Interviewer: The target is a carph-isopro domain-containing protein from Bradyrhizobium elkanii: MTKRLSTIEEVISELGGPKAVAELTNRTSQSAVPMWKSRQRFPASTYAVMKAALRSHGADAPDSLWNNMVEAS

The starting antibody Fv, numbered sequentially along each chain: VH: QVQLQESGPGLVKPSETLSLTCTVSGGSVSSSSWSWIRQPPGKGLEWIGYIDYDGNIYYNPSLRSRVTISVDTSKNQFSLKLSSVTAADTAVYYCARVRRLSGSGGGPGAIWGQGTMVTVSS VL: DIQMTQSPSSLSASVGDRVTITCQASQDIDDFLNWYQQKPGKAPKLLIYDATRLKTGVPSRFSGSGSGTDFTFTISSLQPEDIATYYCQQDFELPLTFGLGTKVDIK

Folding the sequences together gives this model.
């Protein structure tokens, strides 16, 4: 059963905390992760690697956390 | 609506500690992330550090050895101490709320105090 | 640390002119860029966040564009009340850093 996450904080916690997420996303330090929390949005460039990591944890989160949703026109 | 007000001495002697307080009204100091930013006269802006809503504190590496940021939840305040000051620390000091998206209707909630001038002079 | 290179350092333009200010980051910062307006003796005021998003209550003549390393701030029709210094600021990672500012005057 897929665990449904809804917040930036839940995703960071599920993936092992700020240090683990910084490593997963190829950041040289965890100094970027506080800014994702402050802004309440992950960088678009982290979408694929983080979604894959969530799936391997049996979890998912809304695409809106990466601002990947594009409204059809 | 949240408002921020800096307070503290406007004049500090060299080698002493600069101490400022930001009083938060219209909201809780525990519910947001807060920054200190400074601006020397006629110059640009320098971020000093911030405390996030989880209580984690982050400092600009250029100032880390001299800076302490703290929170007093009972007074709804957060504070800055900068030790061993020199004339280079003369600036307007601002407290500010670091951006947080609200659940509806708004852009980021960036809010700045009006600033307080601190002069370091013997 | 991420360096923000802002240009020009100053400009003068006539009322009604289109004004363009640029900001370049020393590394890819996605859309983690904000634009501030500061009038003398006042605190900075946020105008644009996430590179392109206009803060509520800010006049529509202000706009931002760009992503990655190259960003542009535009005033489509300069007004007398727009005399100020404008700063870009990245919030991609700590420490937060600002451009050196662009002073905009009317001539």
């Amino acid at each position: 059963m897929t665990k449904r996450l809804s917040t930036i904080e839940e995703v960071i916690s599920e993936l092992g905390g700020p240090k683990a997420v910084a490593e997963l996303t190829n950041r040289t330090s965890q100094s970027a992760v506080p800014m994702w929390k402050s802004r309440q949005r992950f960088p678009a460039s982290t979408y694929a690697v983080m979604k894959a990591a969530l799936r391997s944890h049996g979890a998912d989160a809304p695409d809106s956390l990466w601002n990947n949703m594009v409204e059809a026109s | 609506q949240v408002q921020l007000q800096e307070s503290g001495p406007g004049l500090v002697k060299p080698s002493e500690t600069l101490s400022l307080t930001c009083t938060v009204s219209g909201g809780s100091v525990s519910s947001s992330s807060w920054s200190w930013i400074r601006q020397p006269p006629g110059k640009g802006l320098e971020w000093i550090g911030y405390i996030d809503y989880d209580g984690n504190i982050y400092y600009n590496p250029s100032l880390r050895s001299r800076v302490t940021i703290s929170v007093d939840t009972s007074k709804n305040q957060f504070s800055l101490k900068l030790s061993s000051v020199t004339a280079a620390d003369t600036a307007v000091y601002y407290c500010a709320r670091v951006r947080r998206l609200s659940g509806s209707g708004g852009g980021p909630g960036a809010i700045w105090g009006q600033g307080t001038m601190v002069t370091v002079s013997s | 640390d991420i360096q923000m290179t802002q240009s020009p350092s100053s400009l003068s333009a006539s009322v009604g002119d289109r004004v363009t200010i640029t900001c370049q980051a020393s590394q890819d910062i996605d859309d983690f860029l904000n634009w501030y307006q500061q009038k003398p003796g006042k605190a900075p005021k946020l105008l644009i966040y996430d590179a392109t998003r206009l803060k509520t209550g800010v006049p529509s003549r202000f706009s931002g564009s760009g992503s990655g390393t190259d960003f542009t701030f535009t005033i489509s029709s300069l007004q007398p009340e727009d005399i100020a210094t404008y700063y870009c600021q990245q919030d991609f990672e700590l420490p937060l850093t600002f451009g050196l500012g662009t002073k905009v005057d009317i001539k």

Designer: All structures and outcomes here are computed, not measured, and each effect comes from comparing predicted interfaces.

Interviewer: The first trial is VL L94Q/L96P. Both leucines rest against the target's Met35, and Leu94 also touches Pro34 and hydrogen-bonds to Ser31. How would this change engagement?

Designer: Predicted engagement weakens greatly, with no reliable placement on the target. A polar glutamine and a rigid proline probably spoil the hydrophobic fit around Met35.

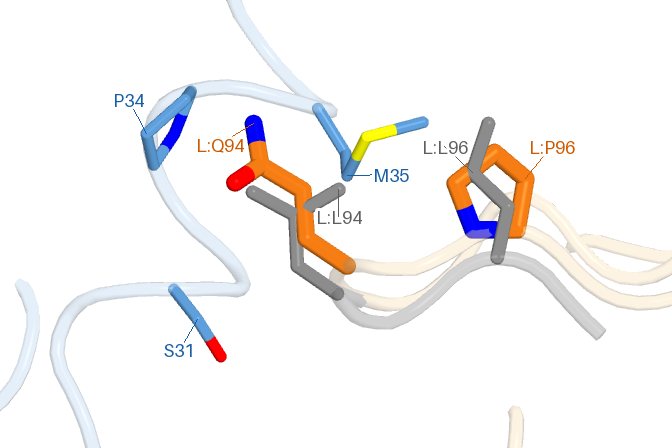
VL L94Q/L96P near target Ser31, Pro34 and Met35, with old side chains gray, new ones orange and target residues blue. Only one of the repeated predictions is pictured each time, with dashes for its possible hydrogen bonds; the text counts only contacts that most of the models share.

Interviewer: In VH D54E/S104G, Asp54 starts with a salt bridge to target Lys37, and Ser104 has no steady contact. Is the variant likely stickier?

Designer: Yes, likely stickier, so it becomes the working design. Glu54 keeps the bridge despite nearing the target's like-charged Glu9, Gly104 stays clear, and VH Tyr53 gains a hydrogen bond to Gln40. Glutamate's reach may help, but either change could be responsible.

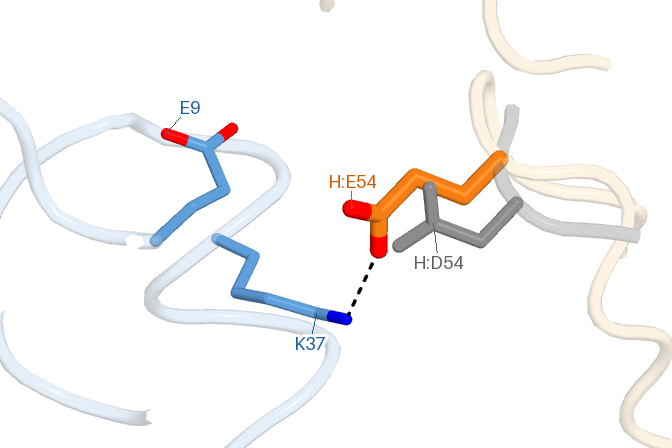
VH D54E beside target Glu9 and Lys37.

Interviewer: Take VH Y53Q/Y58I with VL F32W/R53S. On the target, Tyr53 touches Glu9, Lys37 and Gln40; Tyr58, Pro34; Phe32, Trp36, Arg39 and Pro43; and Arg53, Asn68. Does binding get better or worse?

Designer: Worse, most likely. Ile58 keeps Pro34 and Trp32 adds Met35, but both position 53 residues disengage. VL Asp91 gains a salt bridge to Arg39 while VL Asp31 loses one. Losing tyrosine's packing and hydrogen bonds is a plausible cost.

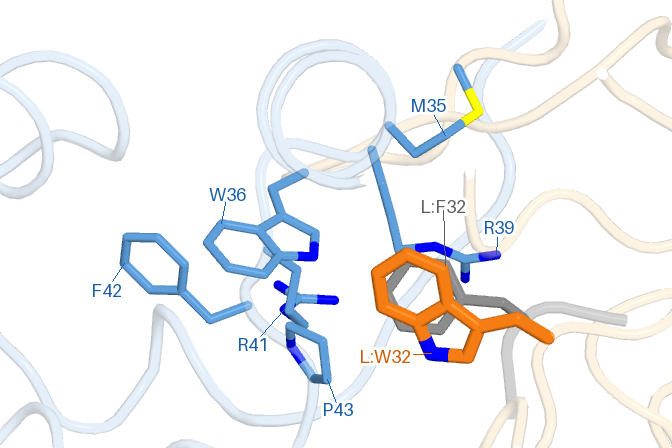
VL F32W among target Met35, Trp36, Arg39 and Pro43.

Interviewer: Rank VH D52G/E54W/G104T with VL D50N against the working design. Asp52 grazes target Lys37, Glu54 bridges to it, Gly104 is free, and Asp50 pairs with target Arg39.

Designer: The working design is predicted to bind far more strongly, and the variant finds no dependable pose. Removing three acids facing positive target residues probably costs too much attraction.

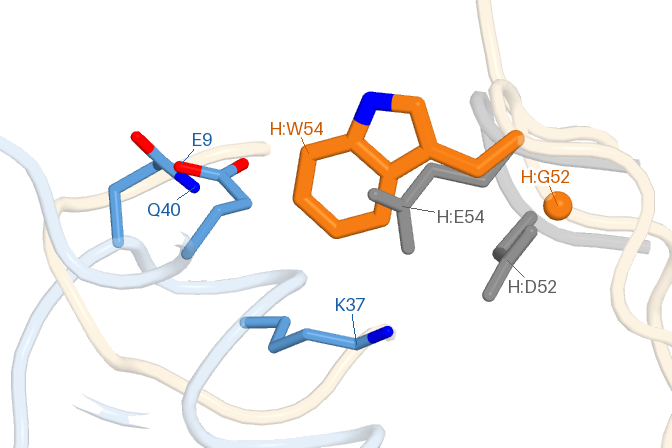
VH E54W/D52G overlaid on the earlier pose, near target Glu9, Lys37 and Gln40.

Interviewer: Suppose we introduce VH D52W with VL D50Y/R53H/D91L. Asp52 brushes the target's Lys37, Asp50 bridges to Arg39, Arg53 touches Asn68, and Asp91 skims Met35. Is binding predicted to drop?

Designer: Yes, steeply, leaving no trustworthy pose. Bulky neutral side chains replace three acids, so both crowding and lost charge pairing could contribute.

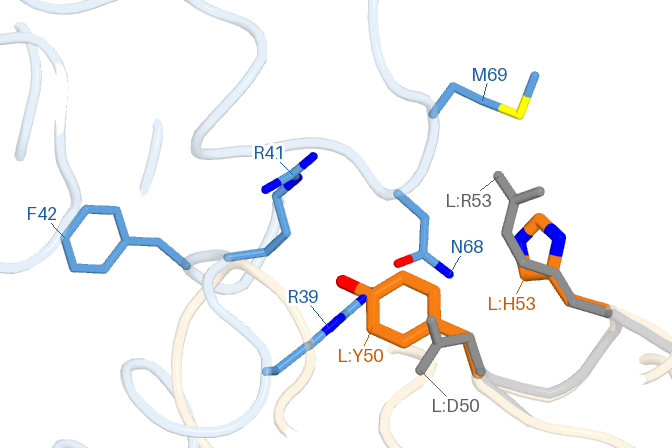
VL D50Y/R53H overlaid on the earlier pose, near target Arg39, Arg41 and Asn68.

Interviewer: Of the residues in VH E54D/S102Y/G104S/A110H, only Glu54 has a steady contact, its bridge to target Lys37. Does binding go down?

Designer: Yes, in the prediction. Asp54 still bridges, Tyr102 just brushes target Asn68 and Val70, and the other two stay clear. Undoing both earlier changes may explain it, though the contacts say little.

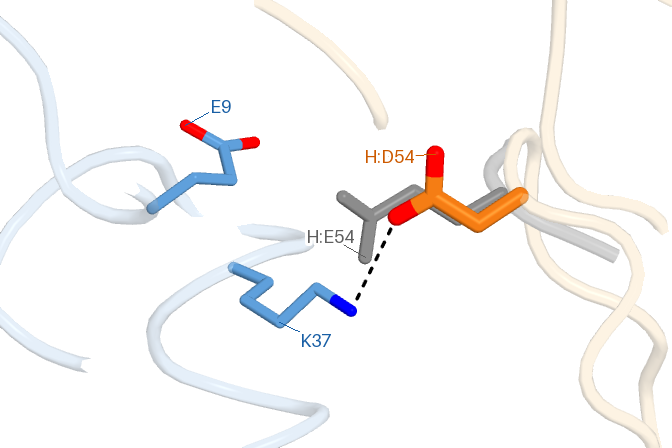
VH E54D beside target Glu9 and Lys37.

Interviewer: VL Glu93 lies against target Ala32, and VL Leu96 against Met35. What would E93A/L96I do to engagement?

Designer: It is predicted to weaken. Both contacts survive, so the cause is unclear. Alanine gives up a charge, and isoleucine's different branching may fit Met35 less well.

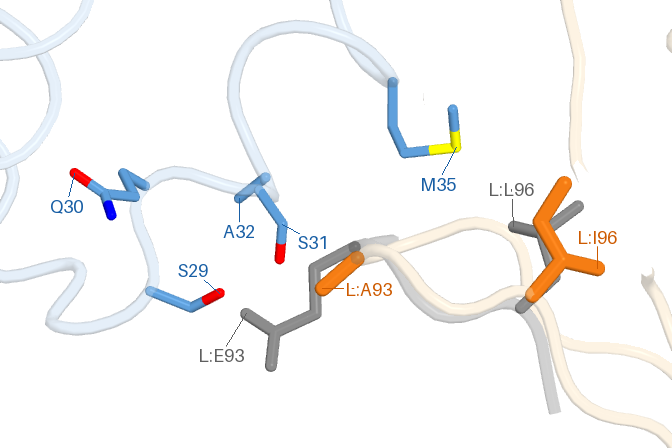
VL E93A/L96I near target Ala32 and Met35.

Interviewer: Consider VH V29I with VL F32W/E93G/L94F. Val29 has no steady contact. Phe32 meets the target's Trp36, Arg39 and Pro43, Glu93 meets Ala32, and Leu94 meets Ser31, Pro34 and Met35. Likely stickier?

Designer: No, likely far less sticky, without a credible pose. Larger rings may crowd this surface, and glycine may loosen the CDR-L3 loop.

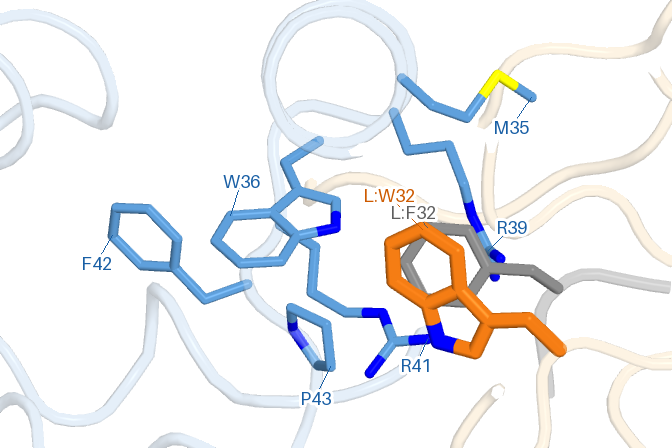
VL F32W near target Trp36, Arg39 and Pro43.

Interviewer: In VH Y58F/L101S/P108R with VL L33F, Tyr58 rests on target Pro34, Leu101 grazes Gln40, and the others lack steady contacts. Better or worse?

Designer: Much better, most likely, and all four changes enter the working design. Ser101 hydrogen-bonds to target Arg39, including backbone to backbone, and sits against Arg41. Phe58 keeps Pro34, Arg108 and Phe33 stay off the target, and VL Phe92 gains Trp36. A small polar residue may let CDR-H3 settle closer, though serine's contribution isn't isolated.

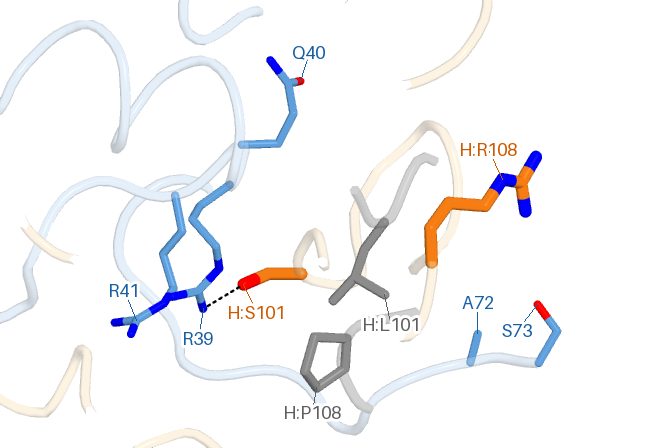
VH L101S/P108R near target Arg39, Gln40 and Arg41, with the old binder overlaid on the new pose.

Interviewer: VH G107R/R108L replaces two residues with no steady target contact. Which binds more strongly, the variant or the working design?

Designer: The working design, by a wide predicted margin. Neither new residue engages, VL Phe92 loses target Trp36, and VH Arg99 leaves the like-charged Arg39. The effect seems indirect, perhaps through CDR-H3's shape, since glycine permits unusual backbone turns.

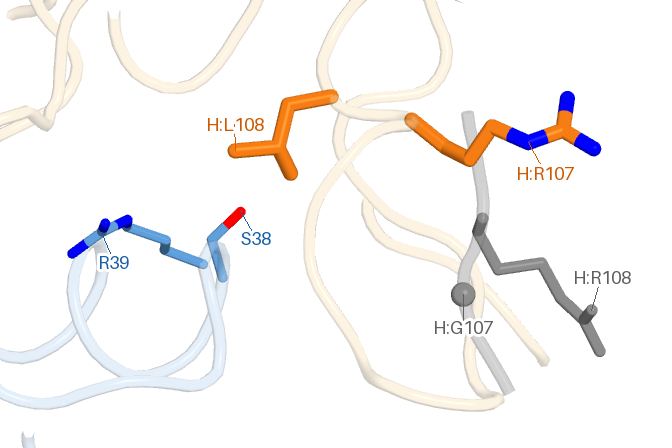
VH G107R/R108L near target Ser38 and Arg39, with the old binder overlaid on the new pose.

Interviewer: Assume VH E54S with VL D31N/Y49W/K55S. Glu54 and Asp31 pair with the target's Lys37 and Arg41, framework Tyr49 hydrogen-bonds to Glu71's backbone, and Lys55 is free. Is a drop predicted?

Designer: Yes, a large one. The pose shifts, and no new residue holds a contact. Losing two salt bridges and a hydrogen bond probably loosens both chains' grip.

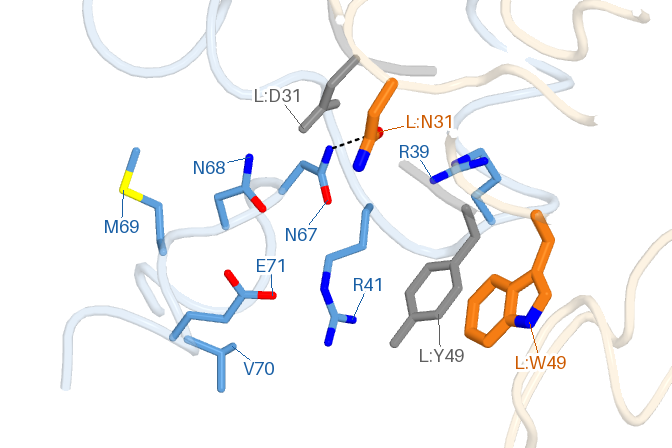
VL Y49W/D31N near target Arg39, Arg41 and Glu71.

Interviewer: For VH F58N/S102Y/R108A/A110M, Phe58 sits on target Pro34, Ser102 skims Glu71, and the others stay clear. Does binding fall?

Designer: Yes, sharply in the model. Asn58 loses Pro34, Tyr102 only brushes Gln40, and Met110 touches nothing steadily. Ala108 meets Arg39 while VH Arg99 leaves it, and VL Phe92 loses Trp36. Pro34 probably prefers a hydrophobic partner, and CDR-H3 may also rearrange.

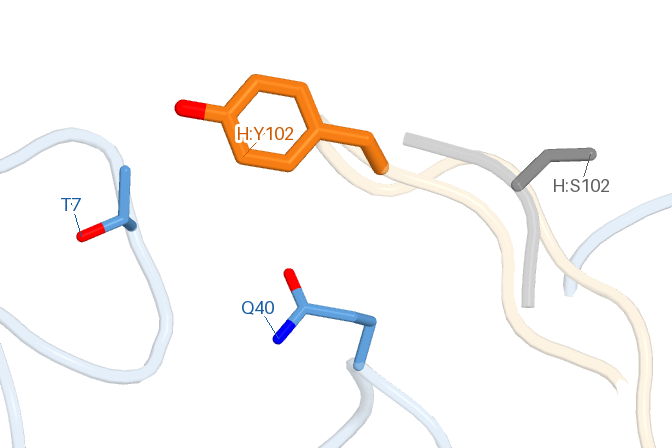
VH S102Y near target Thr7 and Gln40, with the old binder overlaid on the new pose.

Interviewer: VH Tyr53 hydrogen-bonds to target Glu9 and Gln40 and lies against Lys37 and Ser38. VL Arg53 grazes Asn68 and Val70. How would VH Y53Q with VL R53I affect engagement?

Designer: Predicted engagement weakens. Both positions disengage and VL Phe92 loses target Trp36, although VH Arg99 gains a salt bridge to Glu71. Glutamine again fails to replace tyrosine's contacts, suggesting the ring matters, but VL Arg53 changes both times too.

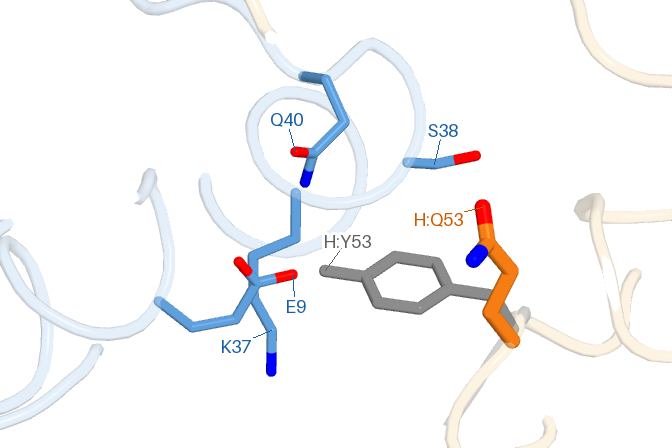
VH Y53Q near target Glu9, Lys37, Ser38 and Gln40.

Interviewer: VH Asn56 brushes target Lys37, and VL Asp91 now forms a salt bridge with Arg39. Is VH N56Y with VL D91E likely stickier?

Designer: No, likely much less sticky. Tyr56 still only brushes Lys37, while Glu91 keeps the bridge and shifts its packing from Arg39 to Met35. The contacts don't explain so large a loss, though extra bulk might.

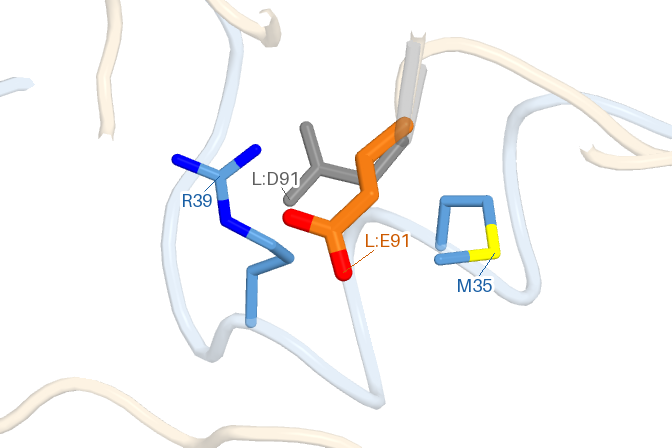
VL D91E beside target Met35 and Arg39.

Interviewer: VL Asp31 pairs with target Arg41, and VL Arg53 skims Asn68 and Val70. Is binding better or worse with D31W/R53W?

Designer: Far worse, most likely. Trp31 lies against Asn68 and Trp53 against Val70, but that packing apparently cannot make up for the salt bridge.

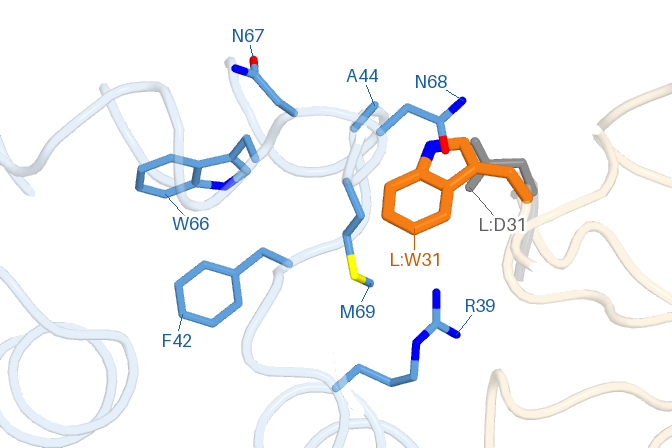
VL D31W near target Arg39 and Asn68.

Interviewer: VH Arg100 grazes target Ser38, Arg39 and Gln40, while VH Ser101 hydrogen-bonds to Arg39 and touches Arg41. How does R100F/S101P rank against the working design?

Designer: The working design appears stronger. Phe100 rests on Gln40, Pro101 on Arg39 and Met69, and VH Ser102 gains a backbone bond to Val70. However, the hydrogen bonds from position 101 vanish, and VL Phe92 loses Trp36. Proline has neither a hydroxyl nor a backbone NH, which may explain the loss.

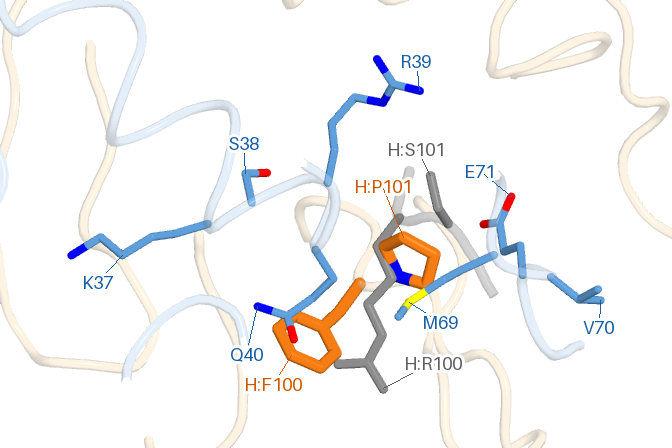
VH S101P/R100F near target Arg39, Gln40 and Met69.

Interviewer: Which design is best overall?

Designer: The one carrying VH D54E/Y58F/L101S/S104G/P108R and VL L33F. It is predicted to bind far better than the start, with moderate confidence in its interface: VH: QVQLQESGPGLVKPSETLSLTCTVSGGSVSSSSWSWIRQPPGKGLEWIGYIDYEGNIFYNPSLRSRVTISVDTSKNQFSLKLSSVTAADTAVYYCARVRRSSGGGGGRGAIWGQGTMVTVSS VL: DIQMTQSPSSLSASVGDRVTITCQASQDIDDFFNWYQQKPGKAPKLLIYDATRLKTGVPSRFSGSGSGTDFTFTISSLQPEDIATYYCQQDFELPLTFGLGTKVDIK

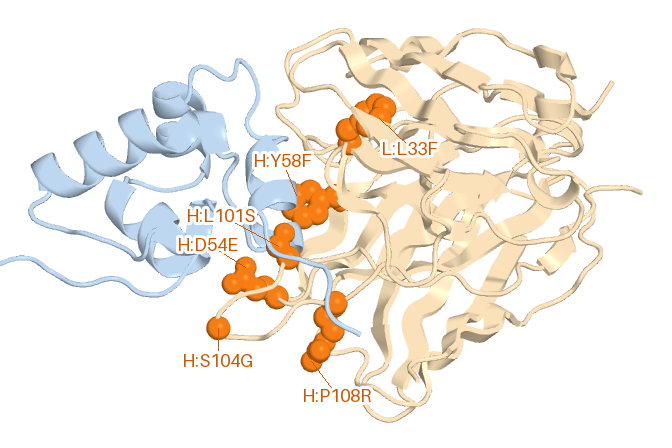
The final complex, with the target pale blue, the binder pale orange and changed side chains as orange spheres.

Interviewer: What does this target want from a binder?

Designer: The predictions favor acids facing its basic residues: VH Glu54 at Lys37, and VL Asp31, Asp50 and Asp91 around Arg39 and Arg41. They favor hydrophobic cover too, with VL Leu94, VL Leu96 and VH Phe58 over the target's Pro34 and Met35, and VL Phe32 and Phe92 over Trp36 and Pro43. Hydrogen bonds complete the fit, from an aromatic VH Tyr53 to target Glu9 and Gln40, and from a small, polar VH Ser101 to Arg39.

They disfavor neutralizing those acids, enlarging side chains that already fit, and disturbing VH Gly107 and Arg108, despite their lack of steady contacts. Because every trial combines changes, these preferences remain inferences at any single position.